# Varying a minibinder against a putative pre-16S rRNA nuclease

The target is a putative pre-16S rRNA nuclease from a Candidatus Saccharibacteria bacterium.

Target sequence: MTQREYILGIDYGAQRVGVAVAHEVARLPRPLQTLKNDGSLMQQLEVLVNQESVARIVVGVPRNMDGSSSEQSSACEAFANELGGRVDVPVQTFDETLSSVEAEAALKRIGKPYSKPDIDAMAASLILERYITEGANA

Starting binder: MSRRERRRRRIRRRREAAEKELVELFALIRRALRAPHVDEDEIRGLDDRLERIKRKYPDPEFIRLYRDAEWHIRELRLLRRARRRR

A model of the two together, with the target as the first chain:
Amino acid sequence: MTQREYILGIDYGAQRVGVAVAHEVARLPRPLQTLKNDGSLMQQLEVLVNQESVARIVVGVPRNMDGSSSEQSSACEAFANELGGRVDVPVQTFDETLSSVEAEAALKRIGKPYSKPDIDAMAASLILERYITEGANA
Amino acid sequence: MSRRERRRRRIRRRREAAEKELVELFALIRRALRAPHVDEDEIRGLDDRLERIKRKYPDPEFIRLYRDAEWHIRELRLLRRARRRR
Repeated sequence: MTQREYILGIDYGAQRVGVAVAHEVARLPRPLQTLKNDGSLMQQLEVLVNQESVARIVVGVPRNMDGSSSEQSSACEAFANELGGRVDVPVQTFDETLSSVEAEAALKRIGKPYSKPDIDAMAASLILERYITEGANA
Repeated sequence: MSRRERRRRRIRRRREAAEKELVELFALIRRALRAPHVDEDEIRGLDDRLERIKRKYPDPEFIRLYRDAEWHIRELRLLRRARRRR
């Protein structure tokens, strides 16, 4: 295994940013944590890239069901572009829908208590899962 | 082939063997996570396989992968318990 073999998944929100990881070989995502979206966000993400041996980053971009963009879509794209200027690994976007609804459903099936930050981290994990699945099978 | 070349070849083969076993383990875990049901014997089998791999390949470069597998096996147990409580 090389030193940088993890994919970092990001669910970007106005108040909170969900983060997940998946090893490129294992291809099995897990939620990692949720960060506050404040002035320290970019620094915290730079630290995570190193701590988690990240090789590349995937930022989820929510689309309307008809494929059109929204203000949140534009915010996610702007965030991905800014992050790409701050880190030394590739940052790409991935179109997604309804990941927060699916994330809460997934947490309910596990049956342990959860909070809104837990939903954000799980959403990032589901974004990675879809990214990996669509890349492998198309 | 020189002594140094033989040593490097053995190291590479060992790493490739470890990677193959880890890929197989993660495939089994992924299948179990997607299945509608998983019993305790299956989860224990995944645990046992992970522990065998850890003993066979204690190299530090795999520690994060071992922690990843442990997290997912723990999630399988949580899912199993949640289904029984319904």

All structures and outcomes here are computed predictions, and none has been tested experimentally.

## Leu79 to Ile

Is the binder mutation Leu79 to Ile predicted to enhance affinity, reduce it or leave it alone?

Enhance it, and this variant becomes the current lead. In helix 3, Leu79 rests against target Arg109 and Ile110, whereas isoleucine touches only Ile110. Its branched shape may suit that hydrophobic neighbor, though the contacts alone don't explain the gain.

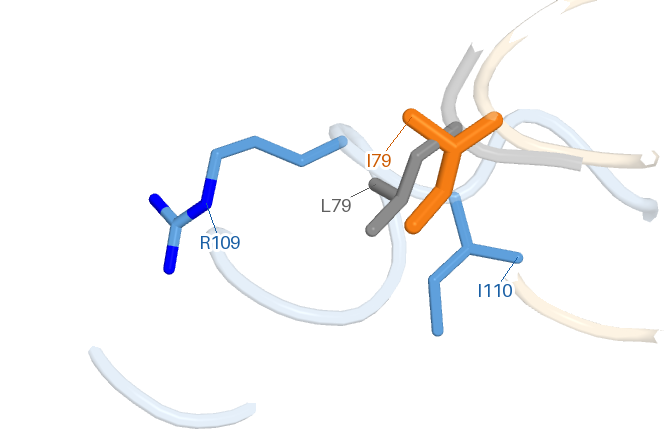
Leu79 to Ile beside target Arg109 and Ile110, with the old side chain gray, the new one orange and target residues blue. These views use one predicted model apiece and draw its polar contacts as dashes; a bond that most other predictions lack is treated as absent in the text.

## Arg15 to Phe and Ile79 to Val

Do Arg15 to Phe and Ile79 to Val weaken the modelled interaction?

Yes, they weaken it. Helix 1 loses the salt bridge from Arg15 to target Glu5, and phenylalanine finds no lasting contact. The smaller valine still meets target Ile110. Either mutation could be responsible.

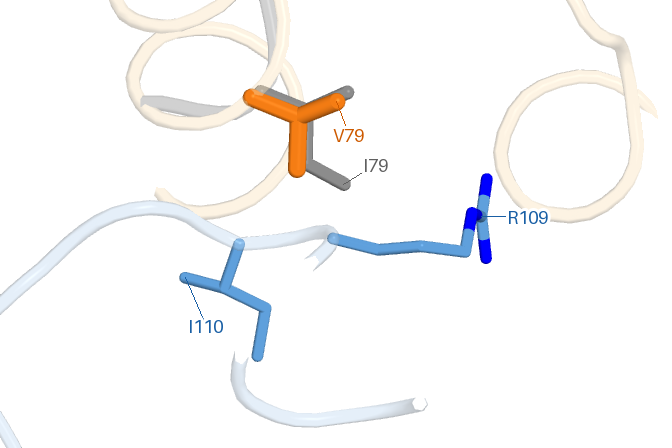
Ile79 to Val, with target Arg109 and Ile110.

## Leu65 to Ala

Does Leu65 to Ala disrupt the predicted association?

Yes, severely. Leu65, in helix 3, lies against target His23, while alanine only grazes target Tyr6. Binder Glu19 also loses contact with target Val25. A methyl group is probably too small to fill the space leucine occupies.

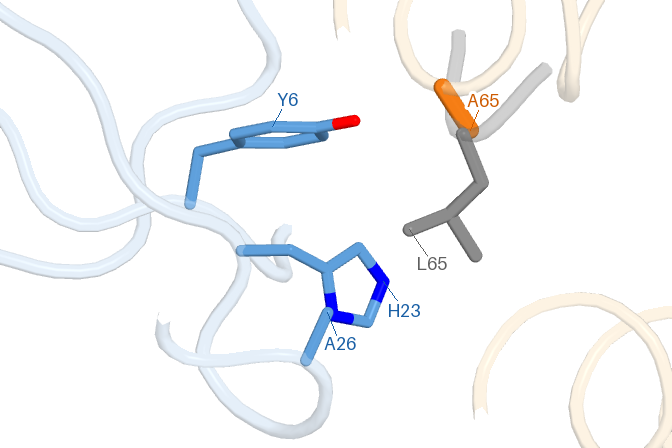
Leu65 to Ala, with target Tyr6, His23 and Ala26.

## Arg15 to Gly and Leu65 to Thr

Is the variant with Arg15 to Gly and Leu65 to Thr a predicted gain, loss or neutral change for binding?

A large loss, with no reliable placement on the target. Glycine cannot pair with target Glu5 and may loosen helix 1. Threonine is shorter and more polar than the leucine that covers target His23.

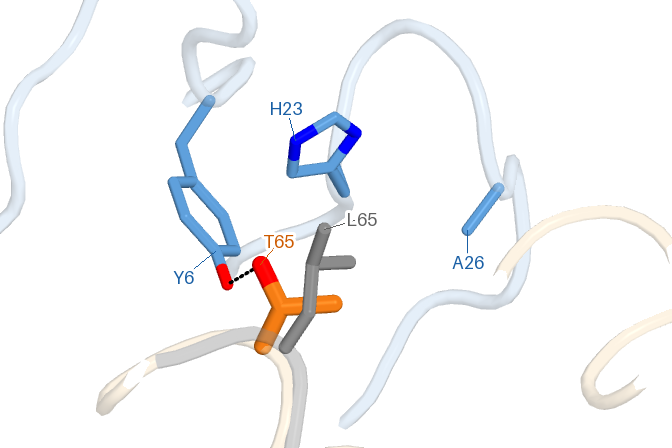
Leu65 to Thr, with target Tyr6, His23 and Ala26.

## Ile29 to Leu and His72 to Phe

With Ile29 to Leu and His72 to Phe, would the modelled complex be more or less stable?

More stable, and the current lead takes both. His72, in helix 3, contacts target Leu28 and Arg30 and hydrogen-bonds to the Leu28 backbone. Phenylalanine gives up that bond but adds target Pro29, suggesting that this loop suits a nonpolar ring. In helix 1, binder Leu29 touches target Leu28 less than isoleucine does. Neither mutation can be credited alone.

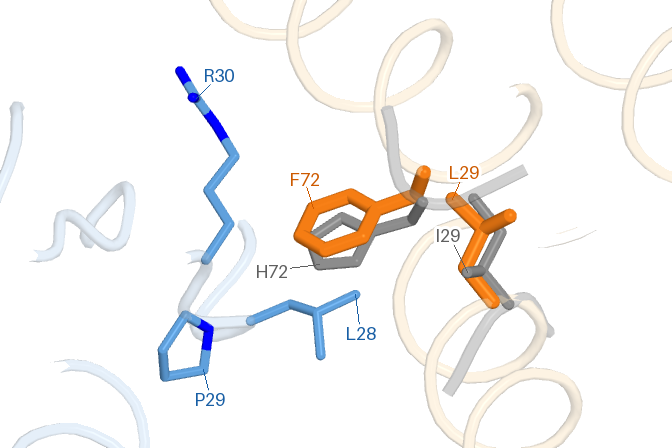
His72 to Phe and Ile29 to Leu, with target Leu28, Pro29 and Arg30.

## Leu29 to Ala and Arg83 to Trp

Is a variant with Leu29 to Ala and Arg83 to Trp worth synthesizing for tighter binding?

No, it is predicted to bind far worse. Position 29 still just brushes target Leu28, and position 83 loses its faint contact with target Arg109. These small changes explain little, but binder Arg64 also loses its hydrogen bond to the target Gln51 backbone and approaches the like-charged target Arg30.

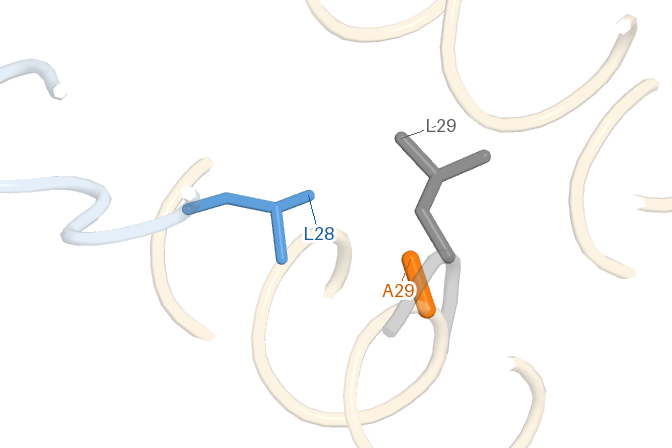
Leu29 to Ala, with target Leu28.

## Asp68 to Asn and Leu78 to Lys

How do Asp68 to Asn and Leu78 to Lys affect predicted affinity?

They reduce it sharply, leaving the pose uncertain. Asp68, in helix 3, hydrogen-bonds to target Tyr6 and forms a salt bridge with target Arg30, which neutral asparagine cannot do. Lys78 may also repel target Lys112, which the leucine skims.

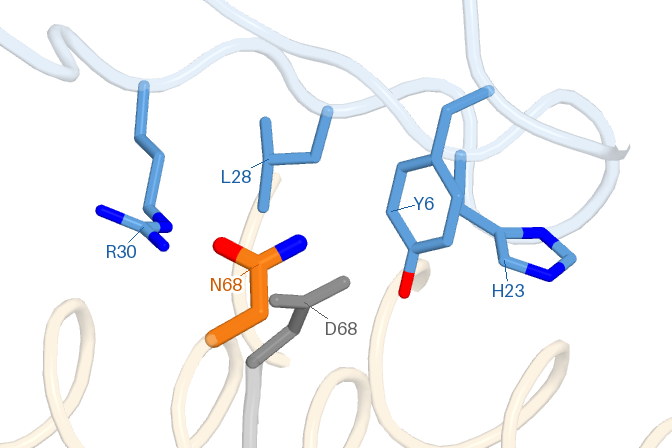
Asp68 to Asn, with target Tyr6, His23, Leu28 and Arg30.

## Phe26 to Lys and Glu75 to Thr

Do Phe26 to Lys and Glu75 to Thr weaken the predicted interaction?

Yes, greatly, and no dependable pose emerges. Lysine puts a charge where the helix 1 ring covers target Ala26 and Leu28. Threonine removes the acid in helix 3 that pairs with target Lys112. Both plausibly hurt.

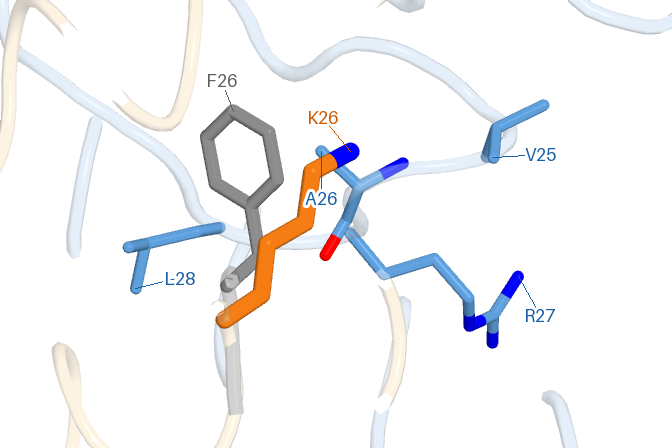
Phe26 to Lys, laid onto the earlier design's pose, with target Val25, Ala26, Arg27 and Leu28.

## Glu19 to Leu and Phe72 to Trp

Do Glu19 to Leu and Phe72 to Trp disrupt the modelled association?

Yes, badly. Position 19 loses contact with target Val25. Tryptophan keeps phenylalanine's partners and adds a hydrogen bond to the target Pro29 backbone, but binder Arg30 loses its bond to the target Arg27 backbone, and binder Asp68 no longer presses against target Tyr6. The larger ring may displace its neighbors.

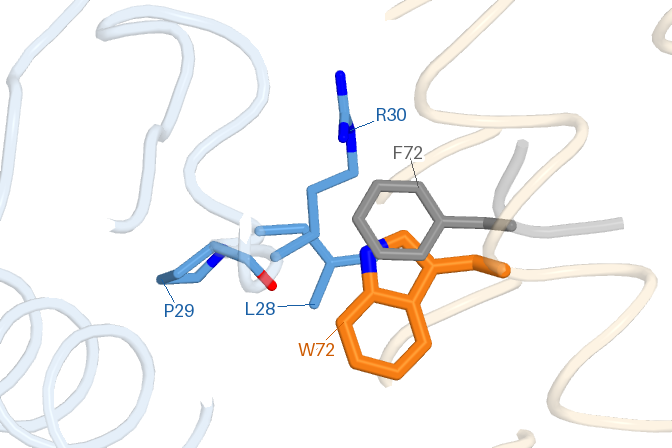
Phe72 to Trp, with target Leu28, Pro29 and Arg30.

## Leu65 to Ser and Glu75 to Asp

Do Leu65 to Ser and Glu75 to Asp amount to a gain, a loss or no change in predicted binding?

A heavy loss, without a trustworthy pose. Serine, like alanine and threonine, probably leaves target His23 poorly covered. Aspartate keeps the negative charge but may fall short of target Lys112.

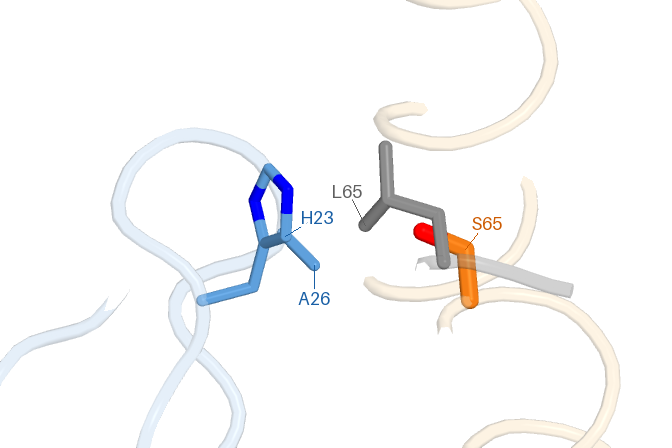
Leu65 to Ser, with target His23 and Ala26.

## Leu33 to Glu and Trp71 to Ala

Would Leu33 to Glu and Trp71 to Ala make the predicted complex more or less stable?

Much less stable, with the binder's position unresolved. Alanine removes the broad helix 3 ring lying against target Arg30 and Pro31. Glutamate brings a charge to a helix 1 site at the fringe of hydrophobic target Leu28.

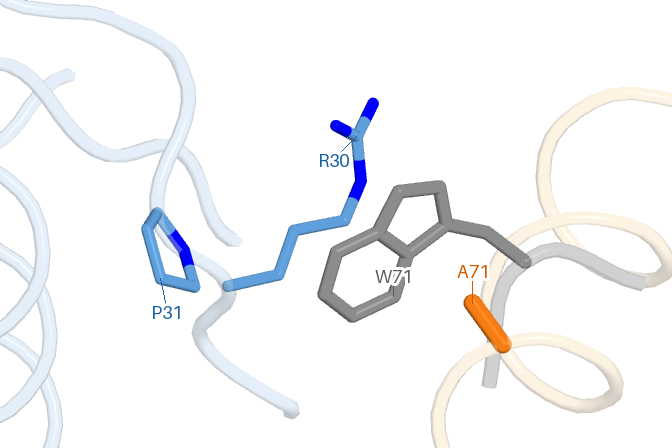
Trp71 to Ala, with target Arg30 and Pro31.

## Arg34 to Asn and Glu42 to Thr

If tighter binding is the goal, are Arg34 to Asn and Glu42 to Thr worth making?

Probably not, as predicted binding is about the same and the current lead stays. Asparagine drops the helix 1 salt bridge to target Glu129, which therefore seems dispensable. Position 42, in helix 2, has no persistent target contact either way.

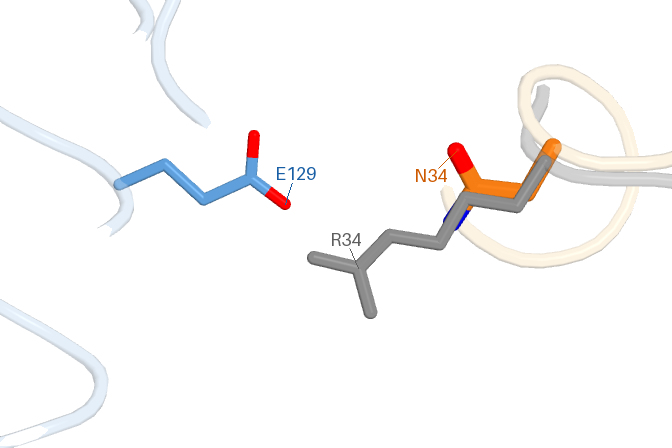
Arg34 to Asn, with target Glu129.

## Glu75 to Leu

Does Glu75 to Leu raise, lower or preserve computed affinity?

It lowers it. The salt bridge with target Lys112 gives way to nonpolar contact with target Ile110. The charge pair appears to be worth more, consistent with the threonine and aspartate variants.

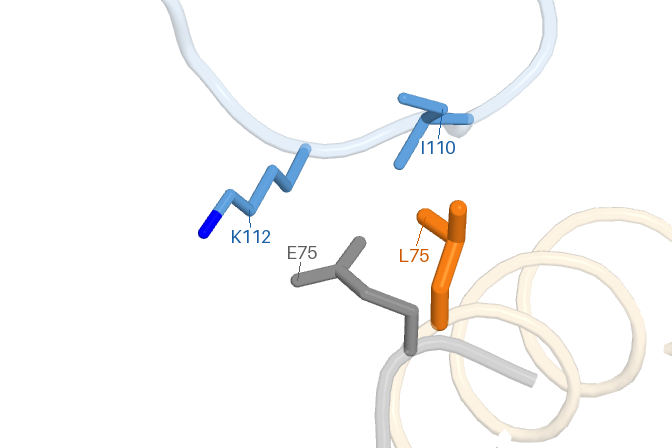
Glu75 to Leu, with target Ile110 and Lys112.

## Arg30 to Ile and Arg83 to Trp

Do binder Arg30 to Ile and Arg83 to Trp weaken the modelled interaction?

Yes, considerably. In helix 1, isoleucine still meets target Leu28 but cannot supply arginine's hydrogen bond to the target Arg27 backbone. Trp83 again loses touch with target Arg109. Either could account for the drop.

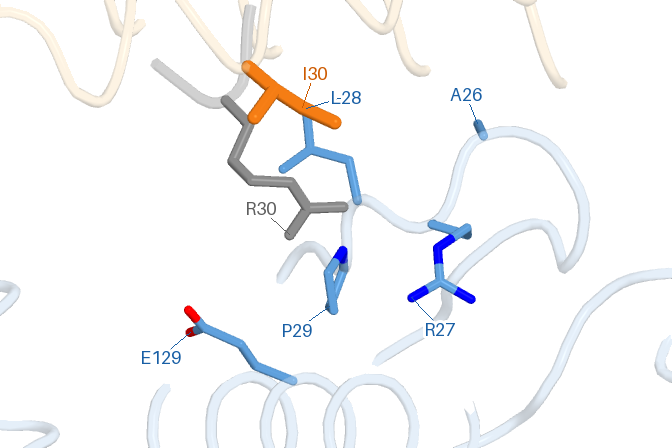
Binder Arg30 to Ile, with target Ala26, Arg27, Leu28, Pro29 and Glu129.

## Arg30 to Gln and Phe72 to Leu

Is the predicted association disrupted by binder Arg30 to Gln and Phe72 to Leu?

Yes, strongly, and no convincing pose remains. Glutamine can donate hydrogen bonds but may not reach the target Arg27 backbone. Leucine lacks the flat ring that spans target Leu28, Pro29 and Arg30.

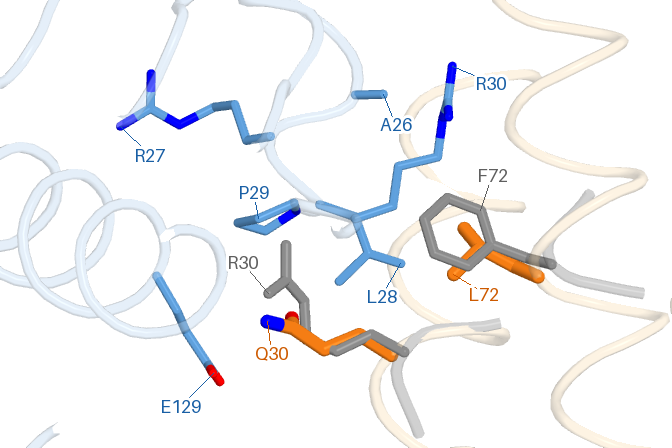
Binder Arg30 to Gln and Phe72 to Leu, with target Ala26 through Arg30 and Glu129.

## Asp59 to Gln and Asp68 to Glu

Are Asp59 to Gln and Asp68 to Glu a gain, a loss or neutral for predicted binding?

A gain, and both join the current lead. Glu68 keeps the hydrogen bond to target Tyr6 and the salt bridge to target Arg30, and now also lies along that arginine. Binder Leu65 gains target Val25, although binder Phe26 loses target Leu28 and binder Arg64 its bond to target Gln51. Loop position 59 has no regular target contact, so the longer acid is the likelier cause, though it is not tested alone.

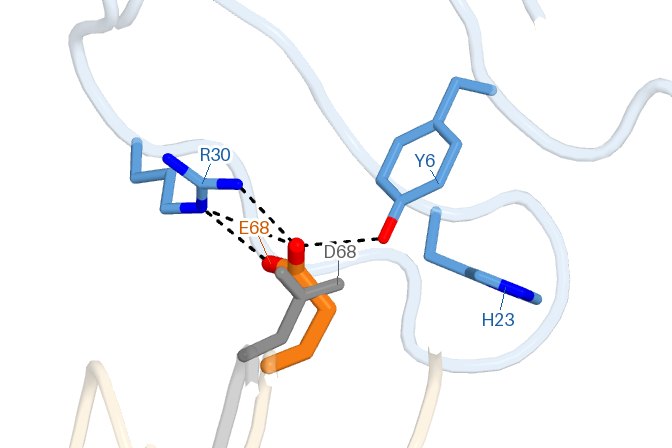
Asp68 to Glu, with target Tyr6, His23 and Arg30.

## Arg64 to Tyr and Glu68 to Tyr

With Arg64 to Tyr and Glu68 to Tyr, is the complex expected to be more or less stable?

Far less stable. Tyr68 touches target Tyr6, His23, Ala26 and Arg30 and hydrogen-bonds to the target Val21 and Leu28 backbones, but the salt bridge is gone. Tyr64 hardly reaches target Tyr6 and loses arginine's bond to target Ser53. The new contacts apparently cannot replace those of the charged side chains.

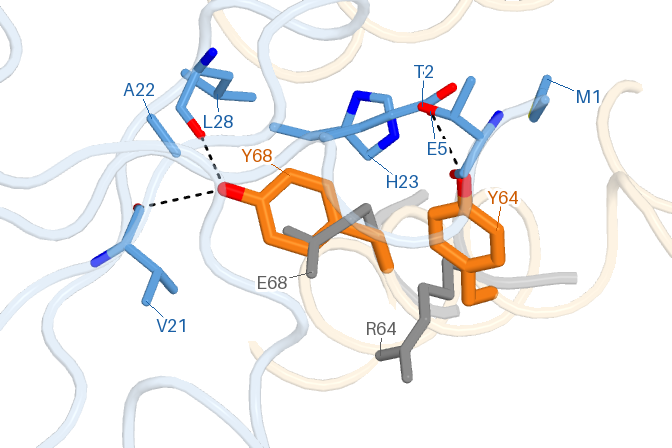
Glu68 to Tyr and Arg64 to Tyr, with target Met1, Thr2, Glu5, Val21, Ala22, His23 and Leu28.

## What this target wants from a binder

The best design carries Ile29 to Leu, Asp59 to Gln, His72 to Phe, Asp68 to Glu and Leu79 to Ile. It is predicted to bind far better than the start, with a confidently modelled interface.

Final binder: MSRRERRRRRIRRRREAAEKELVELFALLRRALRAPHVDEDEIRGLDDRLERIKRKYPQPEFIRLYREAEWFIRELRLIRRARRRR

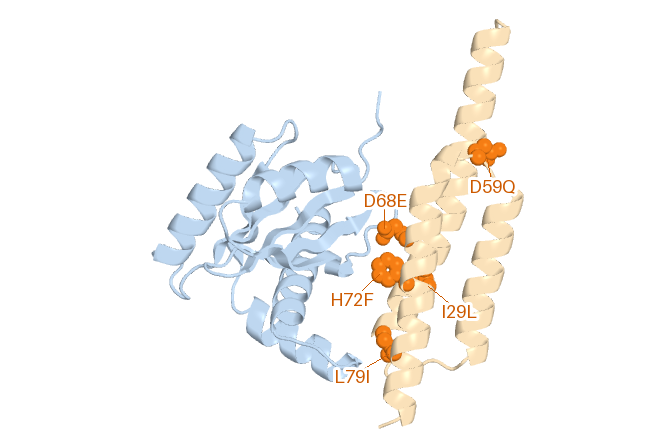
The final complex, with the target pale blue, the binder pale orange and side chains that differ from the start as orange spheres.

The predictions favor well-fitted hydrophobic side chains on binder helix 3: Leu65 against target His23, Val25 and Ala26, Phe72 across target Leu28 to Arg30, and Ile79 on target Ile110. They also favor long acids, with Glu68 meeting target Tyr6 and Arg30, and Glu75 pairing with target Lys112.

Evidence from paired mutations supports keeping binder Phe26 on target Ala26, binder Trp71 on target Arg30, and binder Arg30 and Arg64 as hydrogen-bond donors to the target Arg27 backbone and Ser53. The bridge to target Glu129 looks optional.

The predictions argue against small residues at binder position 65, uncharged ones at 68 or 75, and bulkier rings chosen merely to add contacts.